Interviewer: How does an antibody grip a surface where acidic side chains and exposed backbone lie beside greasy patches? It has to cover the nonpolar parts while giving buried polar groups a partner in place of water. Our target is a 4Fe-4S ferredoxin-type domain-containing protein from TACK group archaea.

The target sequence is: MEIWVVTFQSGKHLKLTFDASKCLGCRACQIACATQLFSSLNLRESGIRVNGLPFNSNASFCKQCREPACMDHCDLNAIYLSGGVVMIDYDSCAGCKVCVKACPYDAMFWHEEKNLPIKCNLCNGNPRCVEVCPTHALEVEEEW

The starting antibody Fv is: VH: QVQLQESGPGLVAPSQSLSITCTVSGFPLSIYVVNWVRQPPGKGLEWLGMIALEETTTYNSALKSRLSISKDNSKSQVFLKMNSLHTDDTARYYCARSVQRLMAYWGQGTTLTVSS VL: DIVLTQSPASLSASVGETVTITCRASGNINNYLAWYQQKQGKSPQLLVYSASNLVDGVPSRFSGSGSGTQYSLKINSLQPEDFGSYYCQHYYNSTRTFGGGTKLEIK

Predicted structure:
Amino acid sequence: MEIWVVTFQSGKHLKLTFDASKCLGCRACQIACATQLFSSLNLRESGIRVNGLPFNSNASFCKQCREPACMDHCDLNAIYLSGGVVMIDYDSCAGCKVCVKACPYDAMFWHEEKNLPIKCNLCNGNPRCVEVCPTHALEVEEEW
Amino acid sequence: QVQLQESGPGLVAPSQSLSITCTVSGFPLSIYVVNWVRQPPGKGLEWLGMIALEETTTYNSALKSRLSISKDNSKSQVFLKMNSLHTDDTARYYCARSVQRLMAYWGQGTTLTVSS
Amino acid sequence: DIVLTQSPASLSASVGETVTITCRASGNINNYLAWYQQKQGKSPQLLVYSASNLVDGVPSRFSGSGSGTQYSLKINSLQPEDFGSYYCQHYYNSTRTFGGGTKLEIK
Repeated sequence: MEIWVVTFQSGKHLKLTFDASKCLGCRACQIACATQLFSSLNLRESGIRVNGLPFNSNASFCKQCREPACMDHCDLNAIYLSGGVVMIDYDSCAGCKVCVKACPYDAMFWHEEKNLPIKCNLCNGNPRCVEVCPTHALEVEEEW
Repeated sequence: QVQLQESGPGLVAPSQSLSITCTVSGFPLSIYVVNWVRQPPGKGLEWLGMIALEETTTYNSALKSRLSISKDNSKSQVFLKMNSLHTDDTARYYCARSVQRLMAYWGQGTTLTVSS
Repeated sequence: DIVLTQSPASLSASVGETVTITCRASGNINNYLAWYQQKQGKSPQLLVYSASNLVDGVPSRFSGSGSGTQYSLKINSLQPEDFGSYYCQHYYNSTRTFGGGTKLEIK
């Protein structure tokens, strides 16, 4: 009788969803994210990237994987889990960029000036991008 | 469902070369790390090395001169090669996939005997 | 290279006893230490990660502790299914060195 399973992140976790048919292309989500992550209005410091035309856009953002490949490839252990959210310790990061290549969703971005990775961290459970989206193209979903 | 299965020659003569294949399923080999570990009869686990993104490899320094790890992402296979076999290379050989840098999924292992 | 020294190498205990296995690292590994269980004839299974976090489904009678260079695995109230071998392993850097193992046998 074997009760041990190979999972570290069982149970509920939060993730973002995006409905392109509702997206105006206004980029308010990117501004809100950059403010939260870097106290910045620079859209390139955002962990969510919206591209394309209004009502036919796409959005790239971290999927908060249960088995994060980015974490597997970080030799300095700068990527860690906190409350089911994949987090980055910038003090430990050496700027090798391997995590950018490891993300299967292309949702780990690179800051060229600061030499550090950028990703969505769900704003510690209260995503500001959802809050500012005027058409509710972005929502938070619980996944069990 | 993540699965790993090792297959190898079973018996090899000393001074020859070993090739063991780990066939994987249930995950994309191109972005996950696979480790090789061996266990001589009645002895402990010995990490041999791993292969990661873009075929980047890291090896146990004591065995590095004799080891080569490679993979074929399209075939979902990882290969362990070892040169100049000795009788003390007799062991059960495992492949294991990492989760969070930990060996979370293991194959059943395959036994290699080095004997004349 | 970081070397893990595990002790004792073997241990005999009875069902119901509490045992402690230790793992000492040759350098600071900042709690990047795992414990594995290997039952006779089976592949190893991950029990503990980050020194003290149990993998989901591992019985609460297992506990990991330690920091820096000194780490322990404690098994309270041993059950028959707990006998086997135990290994510590670090993942502090790009290598994944195992300790020498502890064989836990029924007395």

Designer: Structures and outcomes here are all computed predictions, not laboratory measurements. Numbering runs sequentially along each chain. At the start, heavy-chain CDR-H3 spans the target's F8, E67 and D72 to N77, while CDR-H2 meets its H73 and K101. The light chain helps cover the target's F8. Each step is compared with the reference, the best design so far.

Interviewer: What does heavy-chain R101→K do in CDR-H3?

Designer: It is expected to help, and becomes the reference. Lysine keeps arginine's hydrogen bonds to the target's N77 and the backbone of C74 and D75, but gives up the D75 salt bridge and some packing. Elsewhere, heavy-chain A104 gains contact with target V6, and light-chain Q45 with target W4. Perhaps the slimmer cation lets the whole antibody settle better.

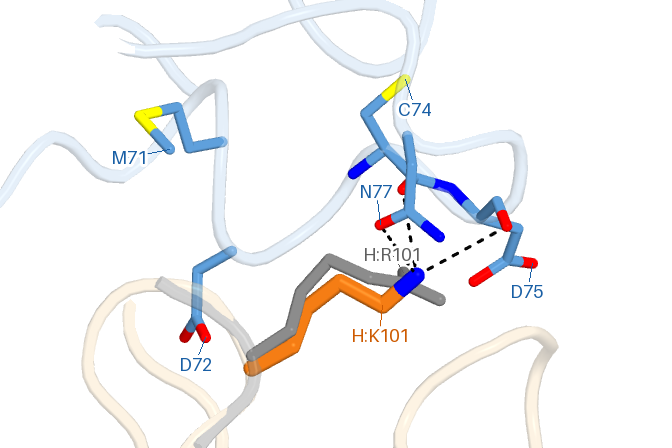
Heavy-chain R101→K near target D72, C74, D75 and N77, with the old side chain gray, the new one orange and target residues blue. Throughout, dashed lines are the polar contacts of just the one model drawn; the text goes by what most predictions agree on, which may be fewer bonds.

Interviewer: And heavy-chain I31→M / heavy-chain Y105→I / light-chain D56→S?

Designer: This design is predicted to bind far more weakly. In the reference, I31 rests against the target's P104, Y105 hydrogen-bonds to its E67, and D56 pairs backbone to backbone with its T7. Isoleucine cannot replace tyrosine's hydroxyl, but the variant has no reliable placement, and no single substitution can be blamed.

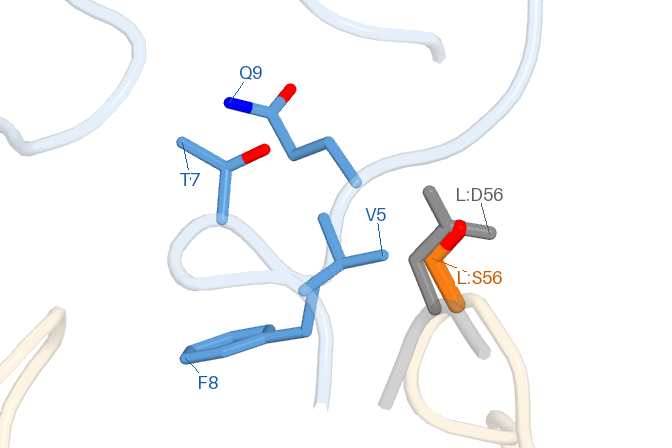
Light-chain D56→S beside target V5, T7, F8 and Q9.

Interviewer: What about heavy-chain L53→I, in CDR-H2?

Designer: Predicted binding is essentially unchanged, so leucine stays. Both isomers lie against the target's H73, K101 and A102 and make a backbone hydrogen bond to H73. Isoleucine also reaches V98, without evident benefit. This largely helical patch seems to accept either hydrophobic shape.

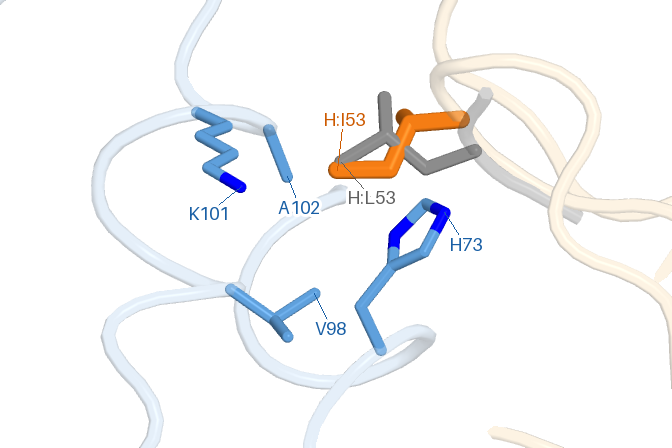
Heavy-chain L53→I with target H73, V98, K101 and A102.

Interviewer: How does heavy-chain K101→L fare?

Designer: It is expected to hurt badly, and no convincing complex emerges. Lysine donates hydrogen bonds to the target's N77 and to backbone carbonyls in the same loop. Leucine's side chain cannot, which probably leaves those oxygens without a partner. Arginine and lysine can both serve them.

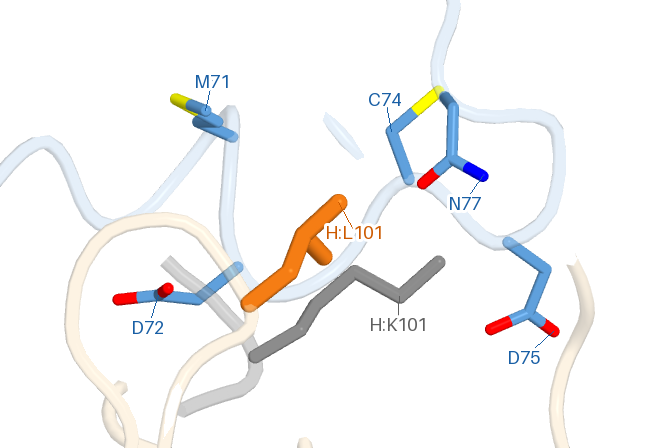
Heavy-chain K101→L with target M71, D72, C74, D75 and N77.

Interviewer: Take heavy-chain S98→R / light-chain D56→P / light-chain Y91→W.

Designer: Much weaker binding is predicted. S98 and Y91 only graze the target's D72 and N77, respectively, so larger residues may lack room. Proline also removes the backbone NH at position 56, where the chain pairs with target T7. These remain guesses, since the substitutions come together and the docking is uncertain.

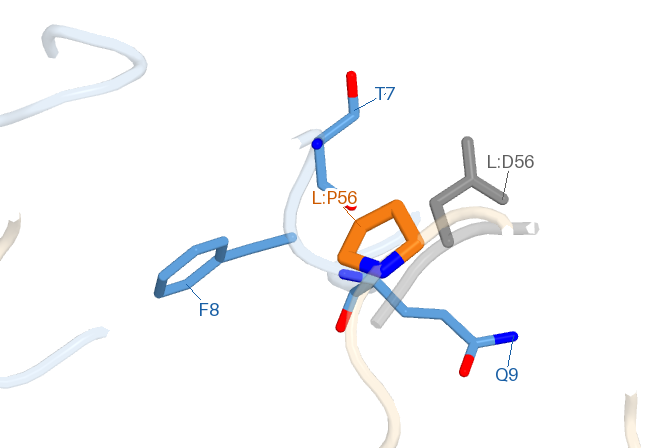
Light-chain D56→P near target T7, F8 and Q9, with the variant laid onto the earlier pose.

Interviewer: What happens with heavy-chain V99→I, in CDR-H3?

Designer: The extra carbon is expected to hurt a great deal. Isoleucine touches the target's F8 and E67 just as valine does, but other packing disappears: heavy-chain Y105 on E67, light-chain L46 on F8 and light-chain Q45 on W4. I infer that added hydrophobic bulk pushes the surrounding residues out of place.

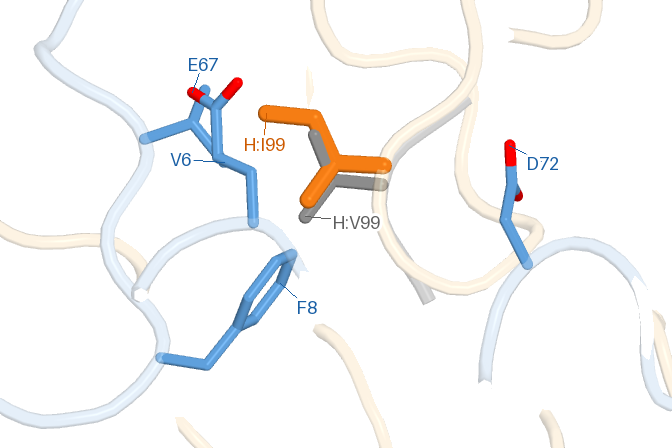
Heavy-chain V99→I among target V6, F8, E67 and D72.

Interviewer: And heavy-chain V33→Y / light-chain D56→V / light-chain S94→R?

Designer: That combination is predicted to bind far more weakly. V33 fits against the target's D72 and H73, where a tyrosine ring may be too large. D56 lies along target T7, and S94 just brushes target D75. Arginine could in principle pair with that aspartate, but without a dependable structure the effects cannot be separated.

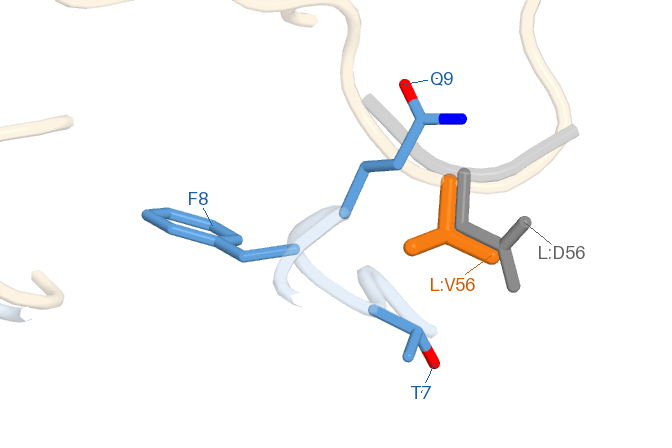
Light-chain D56→V near target T7, F8 and Q9, with the variant laid onto the earlier pose.

Interviewer: What comes of heavy-chain T56→K / S98→T / V99→N?

Designer: Together they are expected to help, and all enter the reference. K56 forms a salt bridge with the target's D75, where threonine had no lasting contact. T98 hydrogen-bonds to target D72, and N99 keeps valine's packing on target F8 and E67. Light-chain V55 also comes against F8, although heavy-chain V33 loses its packing on D72 and heavy-chain K101 its bond to the D75 backbone. Better pairing with the acidic groups is a plausible cause, but no substitution earns the credit alone.

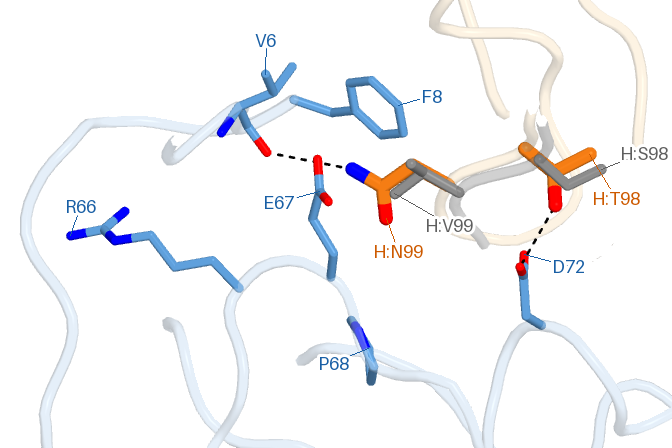
Heavy-chain V99→N and S98→T near target F8, R66, E67 and D72.

Interviewer: How about heavy-chain R97→Y / light-chain Y49→I / light-chain D56→L?

Designer: Here the prediction is much weaker binding. Y97 hydrogen-bonds to the target's E67 but cannot supply arginine's salt bridge. I49 still touches target F8 without bonding to its backbone, and L56 trades a hydrogen bond to target T7 for packing on S10. Heavy-chain T98 also loses its bond to D72. Together, these polar losses probably outweigh the new contacts.

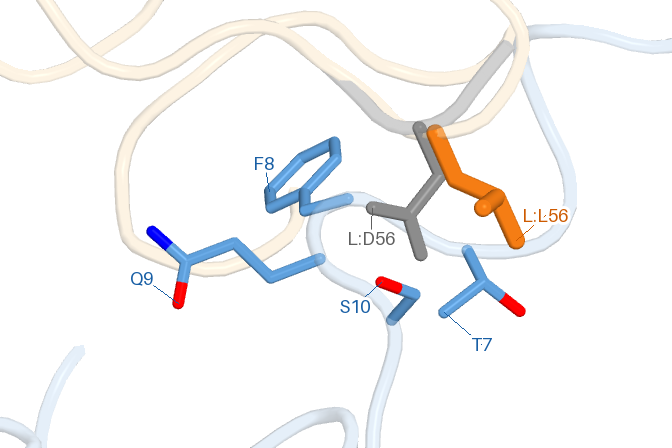
Light-chain D56→L beside target T7, F8, Q9 and S10.

Interviewer: And heavy-chain R97→N / light-chain V55→M / light-chain D56→N?

Designer: These are expected to hurt severely. N97 makes no stable contact, so the salt bridge to target E67 is lost. M55 still covers target F8, but N56 drops the hydrogen bond to T7 and only skims that loop. Light-chain Y49 loses its bond to the F8 backbone, and gains around target N77 seem not to compensate. This step and the previous one both alter R97 and D56, so their contributions remain entangled.

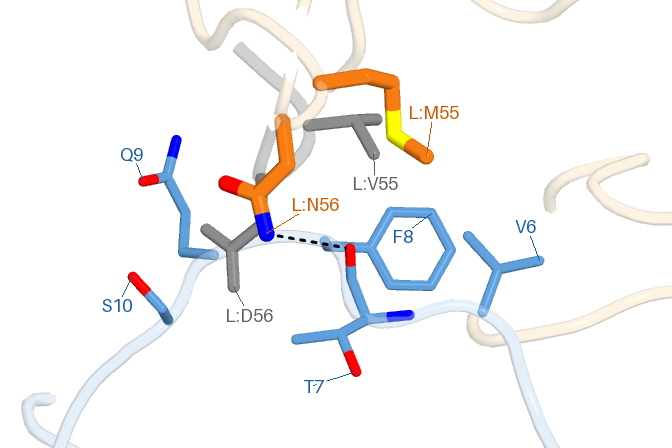
Light-chain D56→N and V55→M along target V6 to S10.

Interviewer: What does heavy-chain V33→A do in CDR-H1?

Designer: It is predicted to bind more weakly. Valine presses against the target's H73, while alanine hardly reaches it. Farther away, light-chain Y49, V55 and D56 lose contacts with target T7 and F8. Valine may therefore help set the antibody's angle on the target.

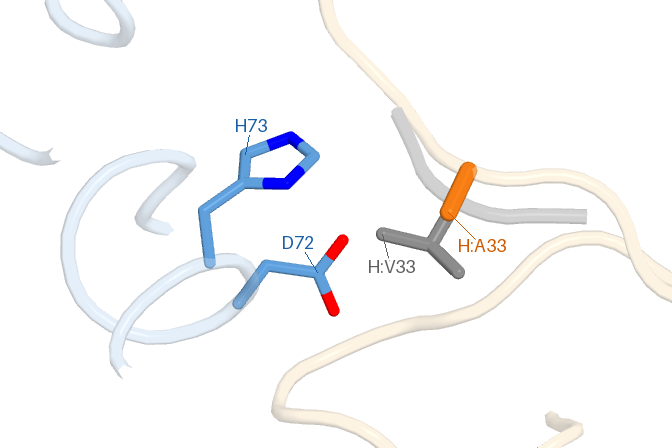
Heavy-chain V33→A near target D72 and H73.

Interviewer: And light-chain N31→G, in CDR-L1?

Designer: It is expected to make no real difference, and the reference stands. Neither residue holds a contact with the target, so removing the side chain takes nothing obvious from the interface.

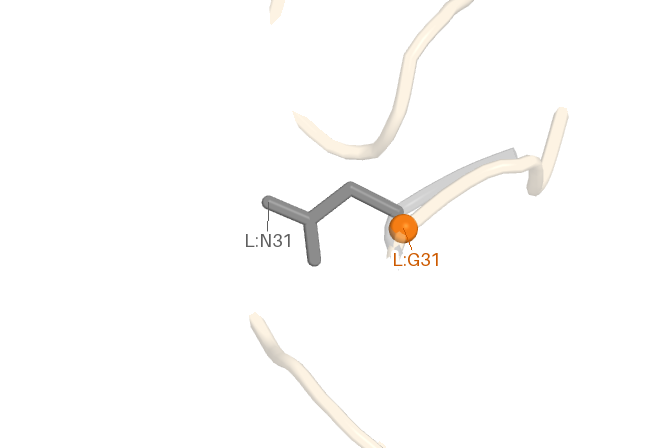
Light-chain N31→G, with no target residue close enough to be drawn.

Interviewer: What about heavy-chain L53→N?

Designer: Predicted binding is far weaker, and the antibody finds no clear resting position. Asparagine is close to leucine in size, but its amide prefers water or hydrogen-bond partners. That probably suits the surface formed by the target's H73, A102 and the carbon chain of K101 poorly.

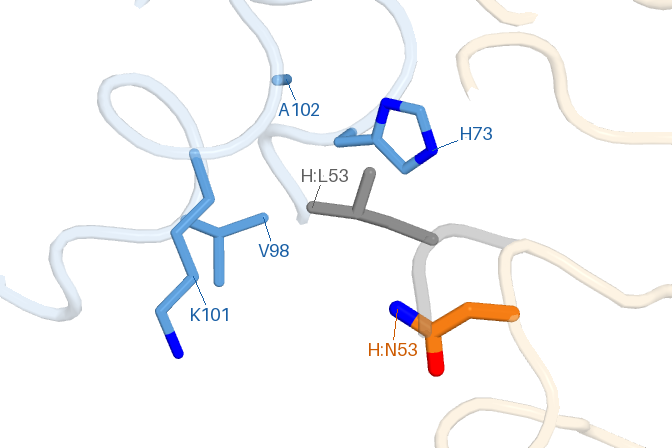
Heavy-chain L53→N near target H73, V98, K101 and A102, with the variant laid onto the earlier pose.

Interviewer: How does heavy-chain Y32→H turn out, in CDR-H1?

Designer: It is predicted to bind more tightly and becomes the reference. Tyrosine hydrogen-bonds to the backbone of the target's E67, whereas histidine loses that bond and only lightly touches its D72 and H73. The contacts do not explain the gain.

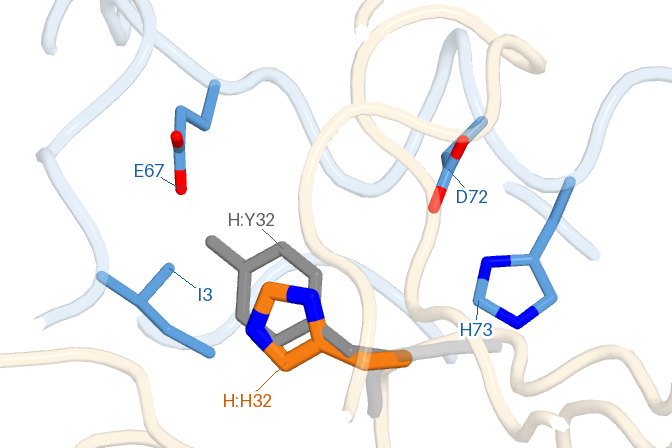
Heavy-chain Y32→H with target I3, E67, D72 and H73.

Interviewer: And heavy-chain L53→S?

Designer: Serine is expected to hurt greatly. Leucine's contacts with the target's H73, K101 and A102 vanish, as does the neighboring salt bridge from heavy-chain E54 to target K101. Light-chain S94 picks up contact with target D75, apparently to little effect. Taken with isoleucine and asparagine, this suggests that position 53 needs a sizable hydrophobic side chain.

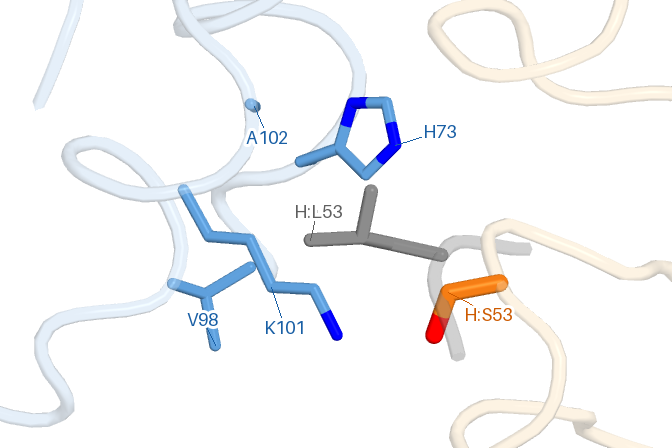
Heavy-chain L53→S with target H73, V98, K101 and A102.

Interviewer: What does heavy-chain Q100→P do in CDR-H3?

Designer: It is predicted to bind much more weakly, with no trustworthy arrangement of the complex. Glutamine stretches across the target's F8, M71 and L81, and its backbone hydrogen-bonds to D72. Proline lacks both that reach and a backbone NH, and it may distort the loop.

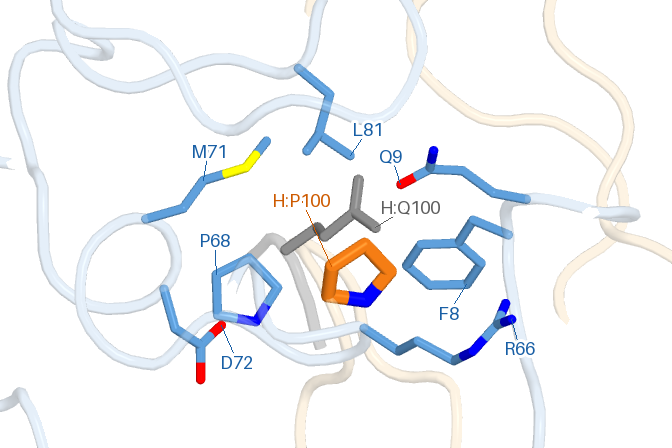
Heavy-chain Q100→P near target F8, M71, D72 and L81, with the variant laid onto the earlier pose.

Interviewer: And heavy-chain A52→L, in CDR-H2?

Designer: A large loss in binding is predicted. Alanine sits at the edge of the target's H73, while leucine lands on its L76 and C96 because the antibody docks differently. The original arrangement probably has no room for the larger side chain.

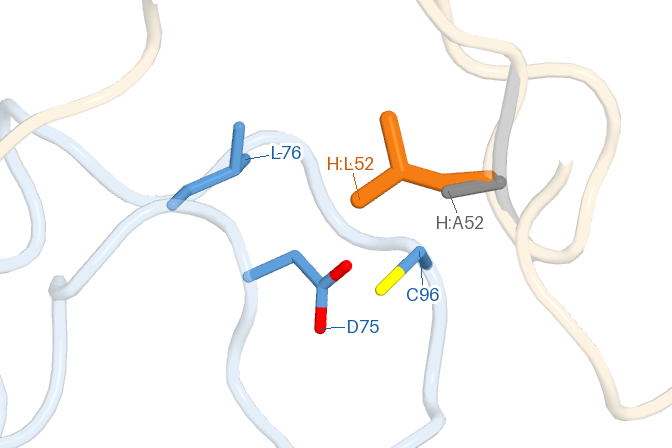
Heavy-chain A52→L near target D75, L76 and C96, with the old binder laid onto the new pose.

Interviewer: Which design comes out best overall?

Designer: The one carrying heavy-chain Y32→H / T56→K / S98→T / V99→N / R101→K, with the light chain unchanged. It is predicted to bind far more tightly than the start, and its interface is modelled with confidence.

Its sequence is: VH: QVQLQESGPGLVAPSQSLSITCTVSGFPLSIHVVNWVRQPPGKGLEWLGMIALEEKTTYNSALKSRLSISKDNSKSQVFLKMNSLHTDDTARYYCARTNQKLMAYWGQGTTLTVSS VL: DIVLTQSPASLSASVGETVTITCRASGNINNYLAWYQQKQGKSPQLLVYSASNLVDGVPSRFSGSGSGTQYSLKINSLQPEDFGSYYCQHYYNSTRTFGGGTKLEIK

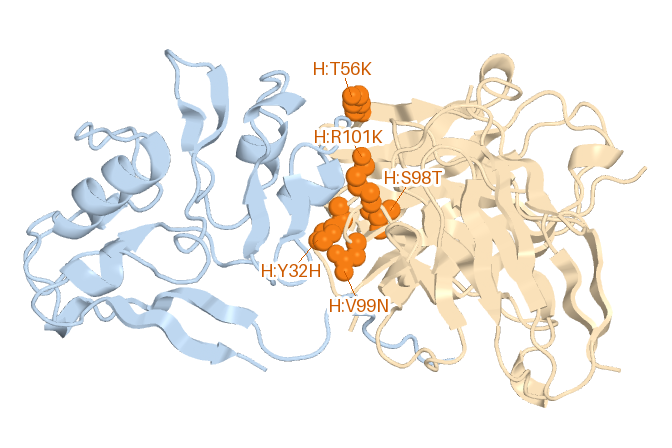
The whole final complex, with the target pale blue, the binder pale orange and side chains that differ from the start as orange spheres.

Interviewer: So what does this target want from a binder?

Designer: The predictions favor cations and hydrogen-bond donors facing its D72 to N77 stretch. At heavy-chain 101, lysine does better than arginine and far better than leucine. Heavy-chain K56 and T98 pair with target D75 and D72, though they are supported only as a group with N99. Target E67 is met by heavy-chain R97, N99 and Y105.

They also favor well-fitted nonpolar cover: leucine or isoleucine at heavy-chain 53 and valine at 33, both against target H73, and the long side chain of heavy-chain Q100 across target F8, M71 and L81. Heavy-chain L102 and light-chain L46, Y49 and V55 surround F8, with light-chain D56 bonding to the adjoining loop. Every variant replacing D56 fares poorly, but each has other substitutions too. Histidine is preferred to tyrosine at heavy-chain 32, for unclear reasons.

On the heavy chain, the predictions argue against extra hydrophobic bulk at 52 or 99, small polar residues at 53, alanine at 33, proline at 100 and a greasy side chain at 101.